Nanobody binding to a Listeriaceae thioredoxin

This site on a Listeriaceae thioredoxin posed a problem of mixed chemistry. Acidic side chains, arginines and exposed hydrophobic groups lay close together, so a binder had to cover the nonpolar surface without stranding the charges around it. All structures and binding outcomes described here were predicted by computer, not measured.

Target sequence: MTSIEIKSLEEFQNHMASEELVYVDFWKDNCPNCKMLDLSFQEFNNSAQAEKVKVLKVKLEEMGENFFFEQDIRQTPTLVLYKGGEELTRLNGFIPPNKIEEILEQNA

Starting nanobody: EVQLVESGGGLVQAGESLRLSCAASGSLSKYHSPGWYRQPPGKQREGVAAISNNNATRYAESVKGRFAISKANAKNTVYLQMNSLRPEDTAVYYCKVRRGIVSYWGQGTQVTVSS

Predicted starting complex, target first:
Amino acid sequence: MTSIEIKSLEEFQNHMASEELVYVDFWKDNCPNCKMLDLSFQEFNNSAQAEKVKVLKVKLEEMGENFFFEQDIRQTPTLVLYKGGEELTRLNGFIPPNKIEEILEQNA
Amino acid sequence: EVQLVESGGGLVQAGESLRLSCAASGSLSKYHSPGWYRQPPGKQREGVAAISNNNATRYAESVKGRFAISKANAKNTVYLQMNSLRPEDTAVYYCKVRRGIVSYWGQGTQVTVSS
């Protein structure tokens, strides 16, 4: 799967312009569950489904608290699935690899 | 494309209350996180309050206990009750809704709190 660290609003918007499925991982420093979610994506990357989705990494310290407020991110990590810029679902906290795959299949 | 119109701003004295309204041109149920933002003089816009589709509320720490957000879906309107106003609450207040990654903003209403 393609995993991209987002550094600006413009970059975030550019990746959302397609009809592709996109996971967004909203995370921060000093966040144990954020590290656990990274491990889940490492395992998910072994799945055949990993080729069907792009993952954007959006960091609180880089993008700012106002951006997180505007996206209604109330805790970290929060994982959101988009298609064509439309939000399909979101989950808070640690998500295991099989759940990442299941959500993708349910929204494909 | 939804249009948002804020009203209810004005000049008040510290300790007084105001109620802001935000009328949406279409169904609010199609949008996420209706909310209020403010831009104090010479500062960047900051989040004030938001309400989710399941009525969960979120507030900036500086307004907790003083402000209350609500919505009336039948009227496509979002409200901000502002109690115990302070001079530092002086700002242009904006209503906002979100659909996916796109935010839709109102034009703003001025709130001025004199000491």

Numbering is sequential along each chain and follows no antibody scheme. In the starting model, the binder's CDR3 ran along the target's E70, Q71, E86 and E87 and reached a patch formed by F12, M16 and Y82. CDR1 and CDR2 met the target's D72–R74 loop, while framework residues Y37 and R45 contacted its N66–E70 stretch. Each variant was made from the current lead, initially the starting design, and compared with it. All mutations were in the binder.

1. Modeling suggested that, upon T57Y+R98Y, the binder lost affinity. No reliable complex emerged. In CDR2, T57 had only grazed the target's R74, whereas R98 in CDR3 had formed a salt bridge to E87 and a hydrogen bond to the E70 backbone. Losing that charge was a plausible cause, but the mutations were not separated.

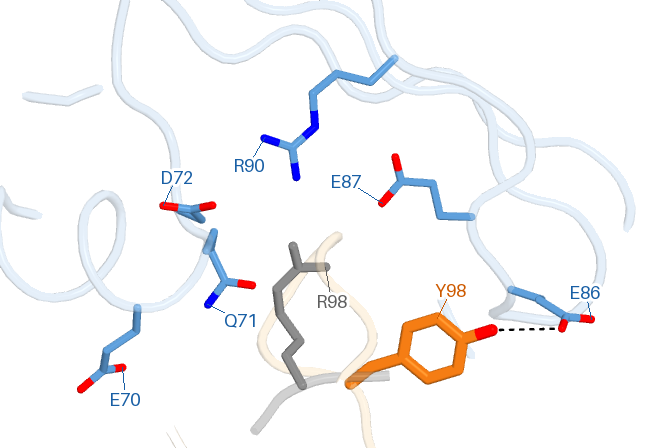
R98Y near target E70, Q71, D72, E86, E87 and R90, with the old side chain gray, the new one orange and target residues blue. Each close-up shows one of several predicted models, with close polar atoms joined by dashes; the text goes by what most predictions agree on, which may be fewer bonds.

2. The A50K variant, modelled with the target, was seemingly a weaker binder. A50 in CDR2 had just brushed the target's F69, and the lysine version could not be placed with confidence. A long, charged side chain probably fitted poorly beside that aromatic ring.

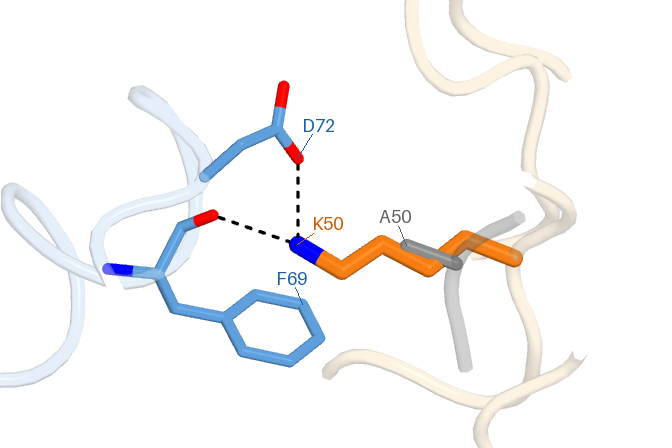
A50K with target F69 and D72.

3. The change was I101M, and the predicted hold on the target was looser. I101 in CDR3 had nestled against the target's F12, Q13, M16 and Y82, with a backbone-to-backbone hydrogen bond to G85. Methionine gave no dependable binding mode, suggesting that a flexible, unbranched chain was a poor substitute despite being hydrophobic.

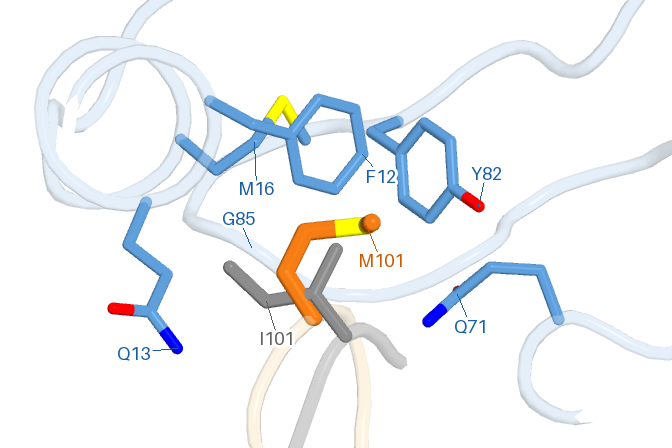
I101M among target F12, Q13, M16, Q71, Y82 and G85.

4. Modeling indicated that A56Q+R99D lowered affinity. The binding geometry became uncertain. A56 in CDR2 had hydrogen-bonded through its backbone to the target's R74, and R99 in CDR3 had formed a salt bridge with E86. Aspartate would face that glutamate with a like charge, though the glutamine may also have contributed.

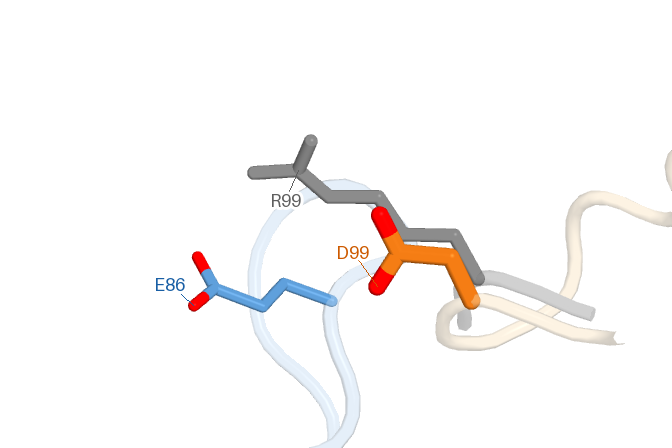
R99D with target E86.

5. The I101L variant appeared weaker in the model. Leucine matches isoleucine in size, yet no convincing arrangement replaced the contacts with the target's F12, M16 and Y82. Together with the methionine result, this suggested a need for isoleucine's shape, whose branch near the backbone may also support the pairing with G85.

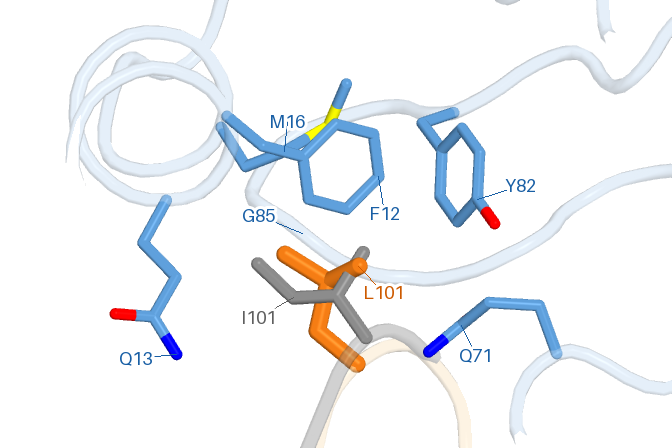
I101L among target F12, Q13, M16, Q71, Y82 and G85.

6. With N55G+R58L, both in CDR2, the predicted hold was neither tighter nor looser. Position 55 had no consistent target contact either way. Leucine kept R58's packing against the target's F69 and R74 but gave up the D72 salt bridge and I73 backbone hydrogen bond, and binder R98 lost its bond to E70. Arginine's polar contacts at 58 thus seemed dispensable. The current lead was retained.

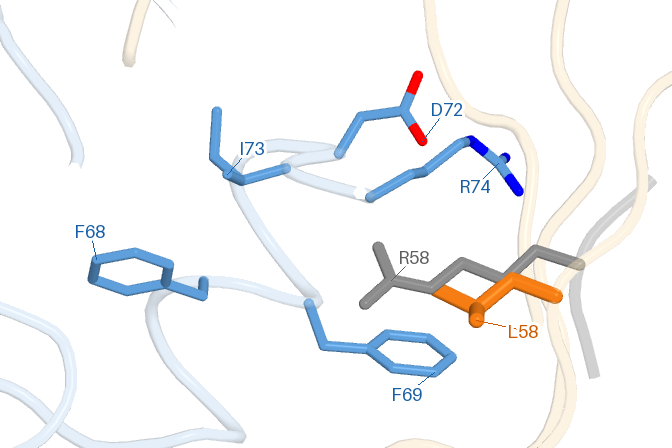
R58L with target F68, F69, D72, I73 and R74.

7. Modeling suggested that R98K cost the binder affinity. Lysine kept the positive charge but yielded no trustworthy complex. Arginine had linked the target's E70 backbone to E87 while resting on Q71, so its reach and broad hydrogen-bonding group probably mattered beyond charge alone.

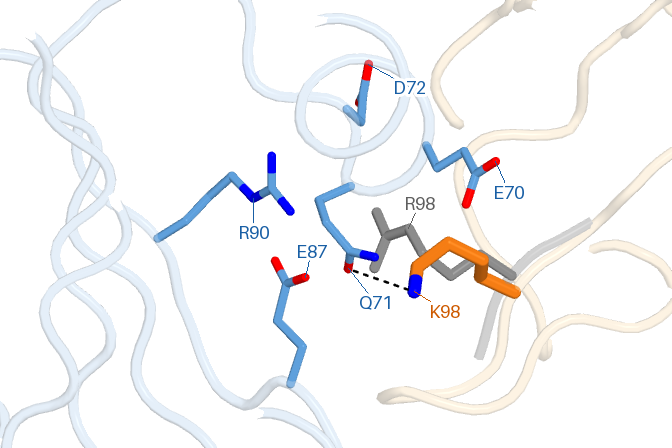
R98K with target E70, Q71, D72, E87 and R90.

8. The S52T+S103N variant was seemingly a stronger binder when modelled, and became the current lead. T52 in CDR2 skimmed the target's R74 as serine had, while N103 in CDR3 came into light contact with E70 and Q71. Binder I101 gained a backbone hydrogen bond to Q71, but the A56–R74 and R98–E70 hydrogen bonds disappeared. These offsetting shifts did not clearly explain the gain or single out either mutation.

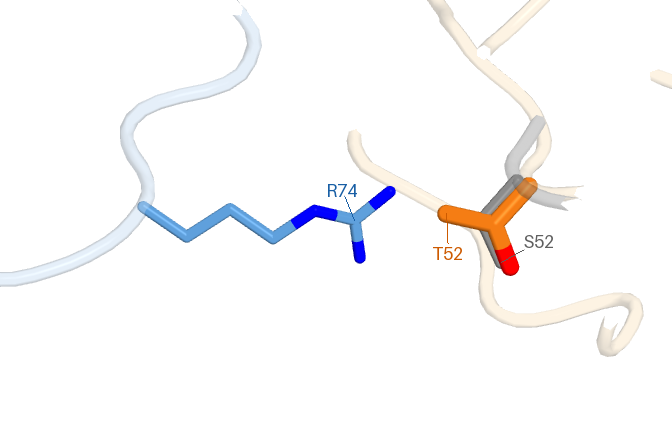
S52T with target R74.

9. The change was G100K, and the predicted hold was far looser. G100 in CDR3 had lain close to the target's Q71, Y82, G85, E86 and E87, and the variant had no well-defined placement. Although the nearby acids might seem to invite lysine, the loop probably needed glycine's small size or backbone freedom.

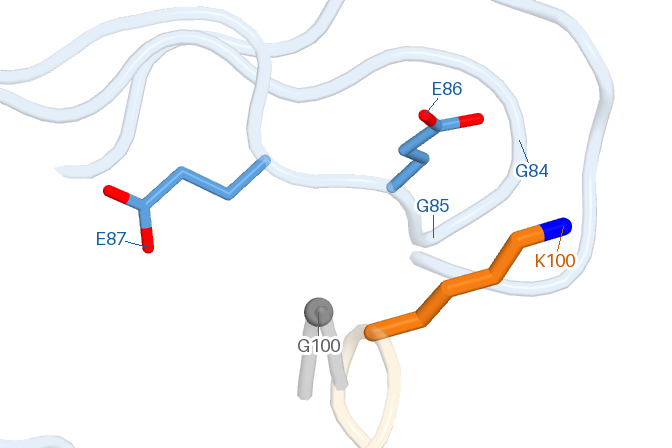
G100K with target G84, G85, E86 and E87.

10. Modeling pointed to a large loss of affinity upon R58W+R98Y. The complex could not be modelled reliably. In the current lead, R58 lay against the target's F69 and R74, and R98 formed salt bridges with both D72 and E87. Tyrosine could not replace those ion pairs, and tryptophan may have added crowding, but their shares were unresolved.

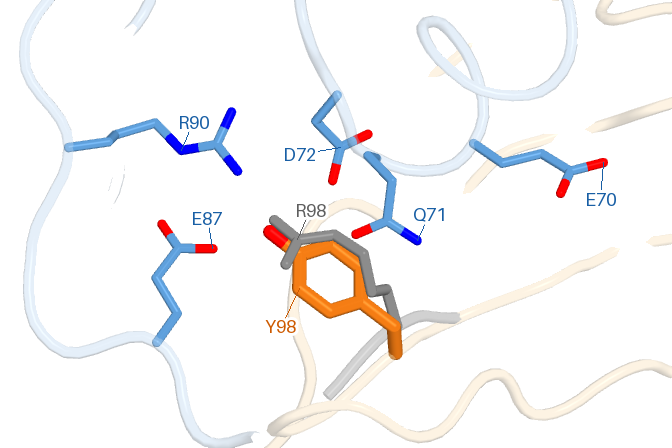
R98Y with target E70, Q71, D72, E87 and R90, the variant laid onto the earlier design's pose.

11. The modelled S33A variant looked like a weaker binder. Alanine at this CDR1 position still touched the target's D72 but lacked serine's hydrogen bond to it. Since only a hydroxyl was removed, that bond was the likely source of the difference.

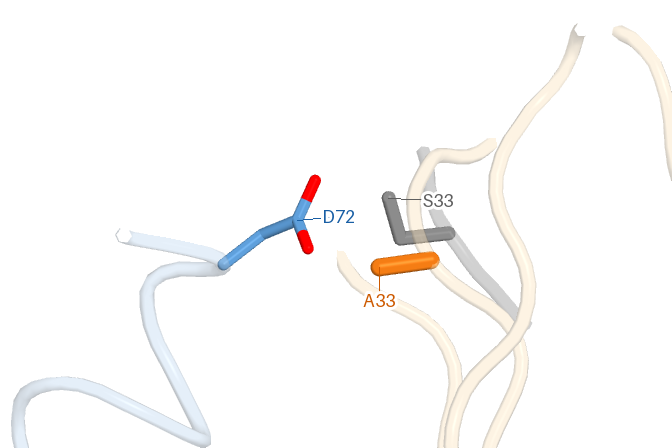
S33A with target D72.

12. With P34V+R58M, the predicted hold was far tighter, and the variant became the current lead. Methionine gave up arginine's hydrogen bond to the target's I73 backbone but lay across F69, D72, I73 and R74. Binder I101 added packing against G85 and lost its bond to Q71. A flexible, neutral chain plausibly suited the surface between F69 and the positive R74. Position 34, beside S33, made no lasting target contact, but replacing proline could have reshaped CDR1, so neither mutation could take sole credit.

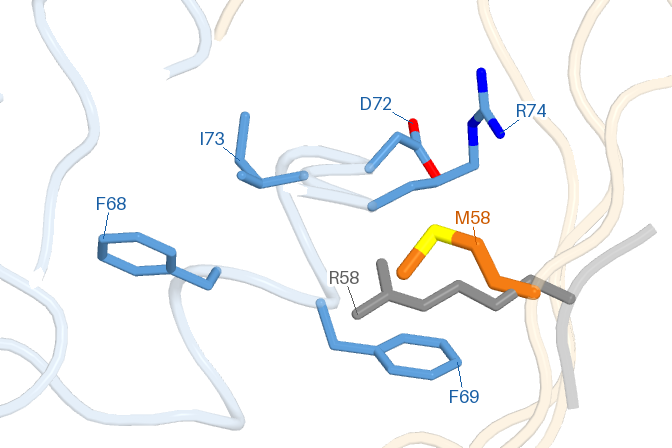
R58M with target F68, F69, D72, I73 and R74.

13. Modeling suggested that H32R+Y59M sharply reduced affinity. Arginine in CDR1 kept histidine's contact with the target's E87 and added a hydrogen bond to its backbone. M59 in CDR2 remained at the fringe of F69, as tyrosine had been, and binder I101 lost its packing against G85. These modest changes did not account for so large a drop.

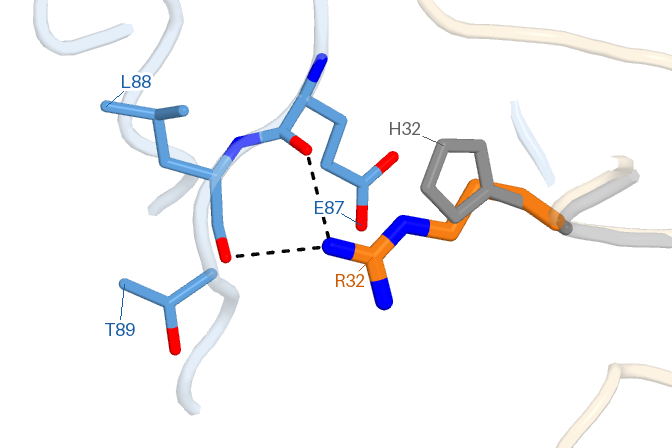
H32R with target E87, L88 and T89.

14. The R98H+N103H variant was seemingly a much weaker binder in the model. H98 hydrogen-bonded to the target's D72, but the salt bridges to D72 and E87 were gone. H103 settled against E70, while framework W105 lost contact with it. New contacts from binder G47 to N66 and A50 to F69 evidently did not compensate. The shorter, mostly neutral residue at 98 was the likelier culprit, though it was not tested alone.

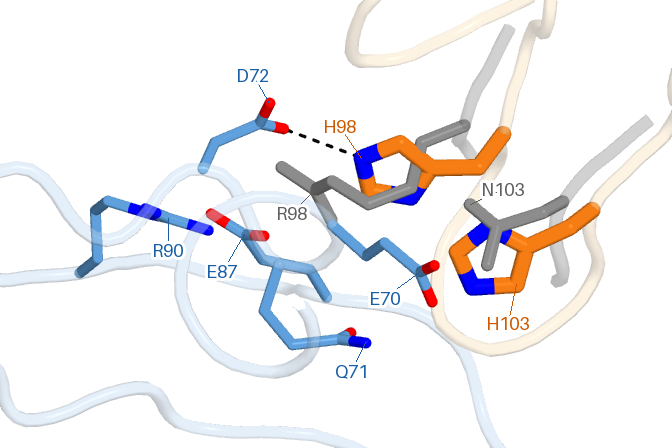
R98H+N103H with target E70, Q71, D72, E87 and R90.

15. The change was R99T+N103K, and the predicted hold was looser. Threonine gave up the salt bridge to the target's E86 and only brushed G85. Lysine formed a new salt bridge with E70, but binder W105 again lost its contact there. Exchanging one ion pair for another apparently did not repay these losses.

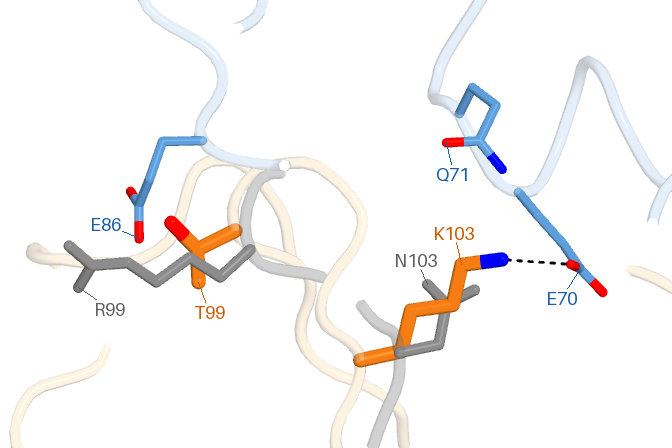
R99T+N103K with target E70, Q71 and E86.

16. Modeling indicated a steep fall in affinity upon S33P+R99A. No credible complex was obtained. The mutations removed both serine's hydrogen bond to the target's D72 and arginine's salt bridge to E86, and proline may also have distorted CDR1. Any of these could have contributed.

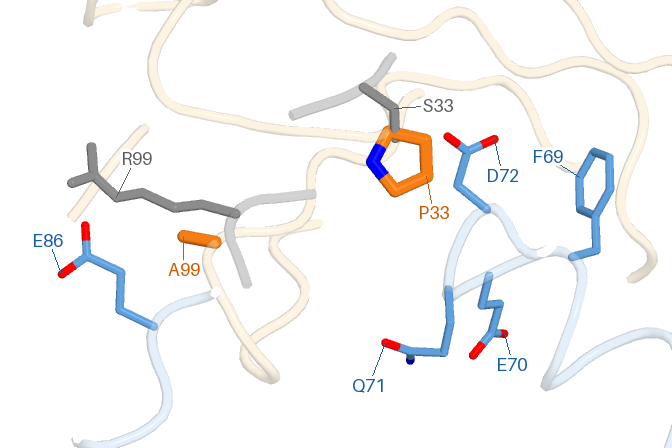
S33P+R99A with target F69, E70, Q71, D72 and E86.

17. The R99Y variant, as modelled, appeared to bind more weakly. Tyrosine rested against the target's E86 but could not form arginine's salt bridge. This single mutation gave the clearest sign that position 99 benefited from a positive charge, and that contact alone was not enough.

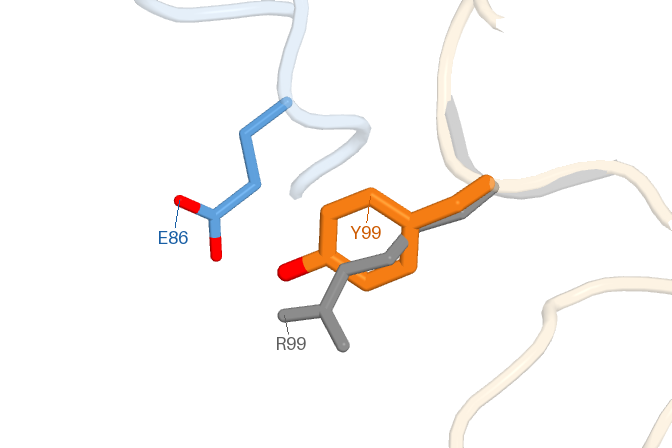
R99Y with target E86.

18. With H32D, the predicted hold was tighter, and the mutation was kept. Aspartate lay against the target's E87 as histidine had, now with like charges close together. The contacts did not explain the gain. An effect on CDR1 shape or on the binder's nearby arginines was possible but unconfirmed.

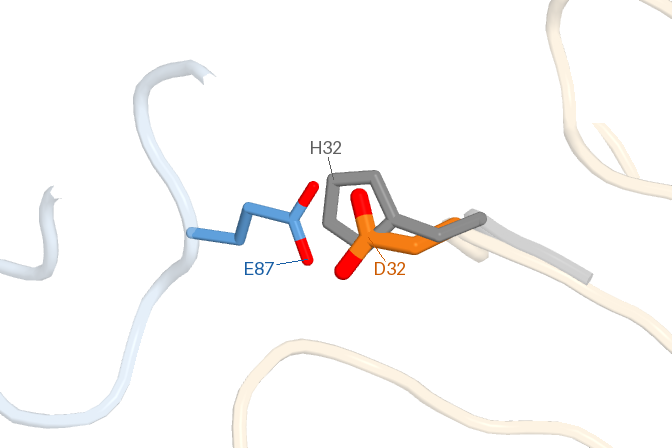
H32D with target E87.

The best design overall carried H32D+P34V+S52T+R58M+S103N. It had a confidently modelled interface and was predicted to bind far better than the starting nanobody.

Final sequence: EVQLVESGGGLVQAGESLRLSCAASGSLSKYDSVGWYRQPPGKQREGVAAITNNNATMYAESVKGRFAISKANAKNTVYLQMNSLRPEDTAVYYCKVRRGIVNYWGQGTQVTVSS

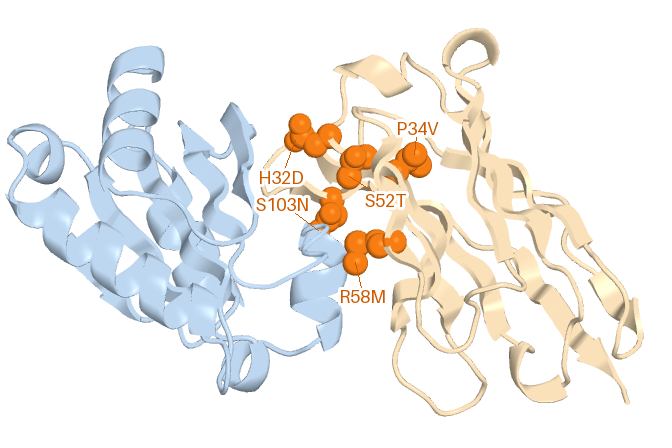
The final complex, with the target pale blue, the binder pale orange and side chains that differ from the start as orange spheres.

For this target, the predictions favored a CDR3 with arginine at 98 to bridge the target's D72 and E87, arginine at 99 to pair with E86, glycine at 100, and isoleucine at 101 to fit against F12, M16 and Y82. They also favored serine at binder position 33 to hydrogen-bond with D72, and a small residue at 50 beside F69. Framework Y37, R45 and W105, along with K96, completed the contact with the target's N66–E70 stretch but were never varied.

Gains came around that core. Methionine at 58, covering the target's F69 and R74, was favored together with valine at 34, as was threonine at 52 together with asparagine at 103. Aspartate at 32 was favored on its own, despite the neighboring E87.

The predictions argued against even conservative substitutions at 98 and 101, against removing the hydroxyl at 33 or the charge at 99, and against lysine at 50 or 100. They gave no support to adding positive charge simply because the site was acidic: each variant that placed a basic residue at a new position was predicted to bind more weakly.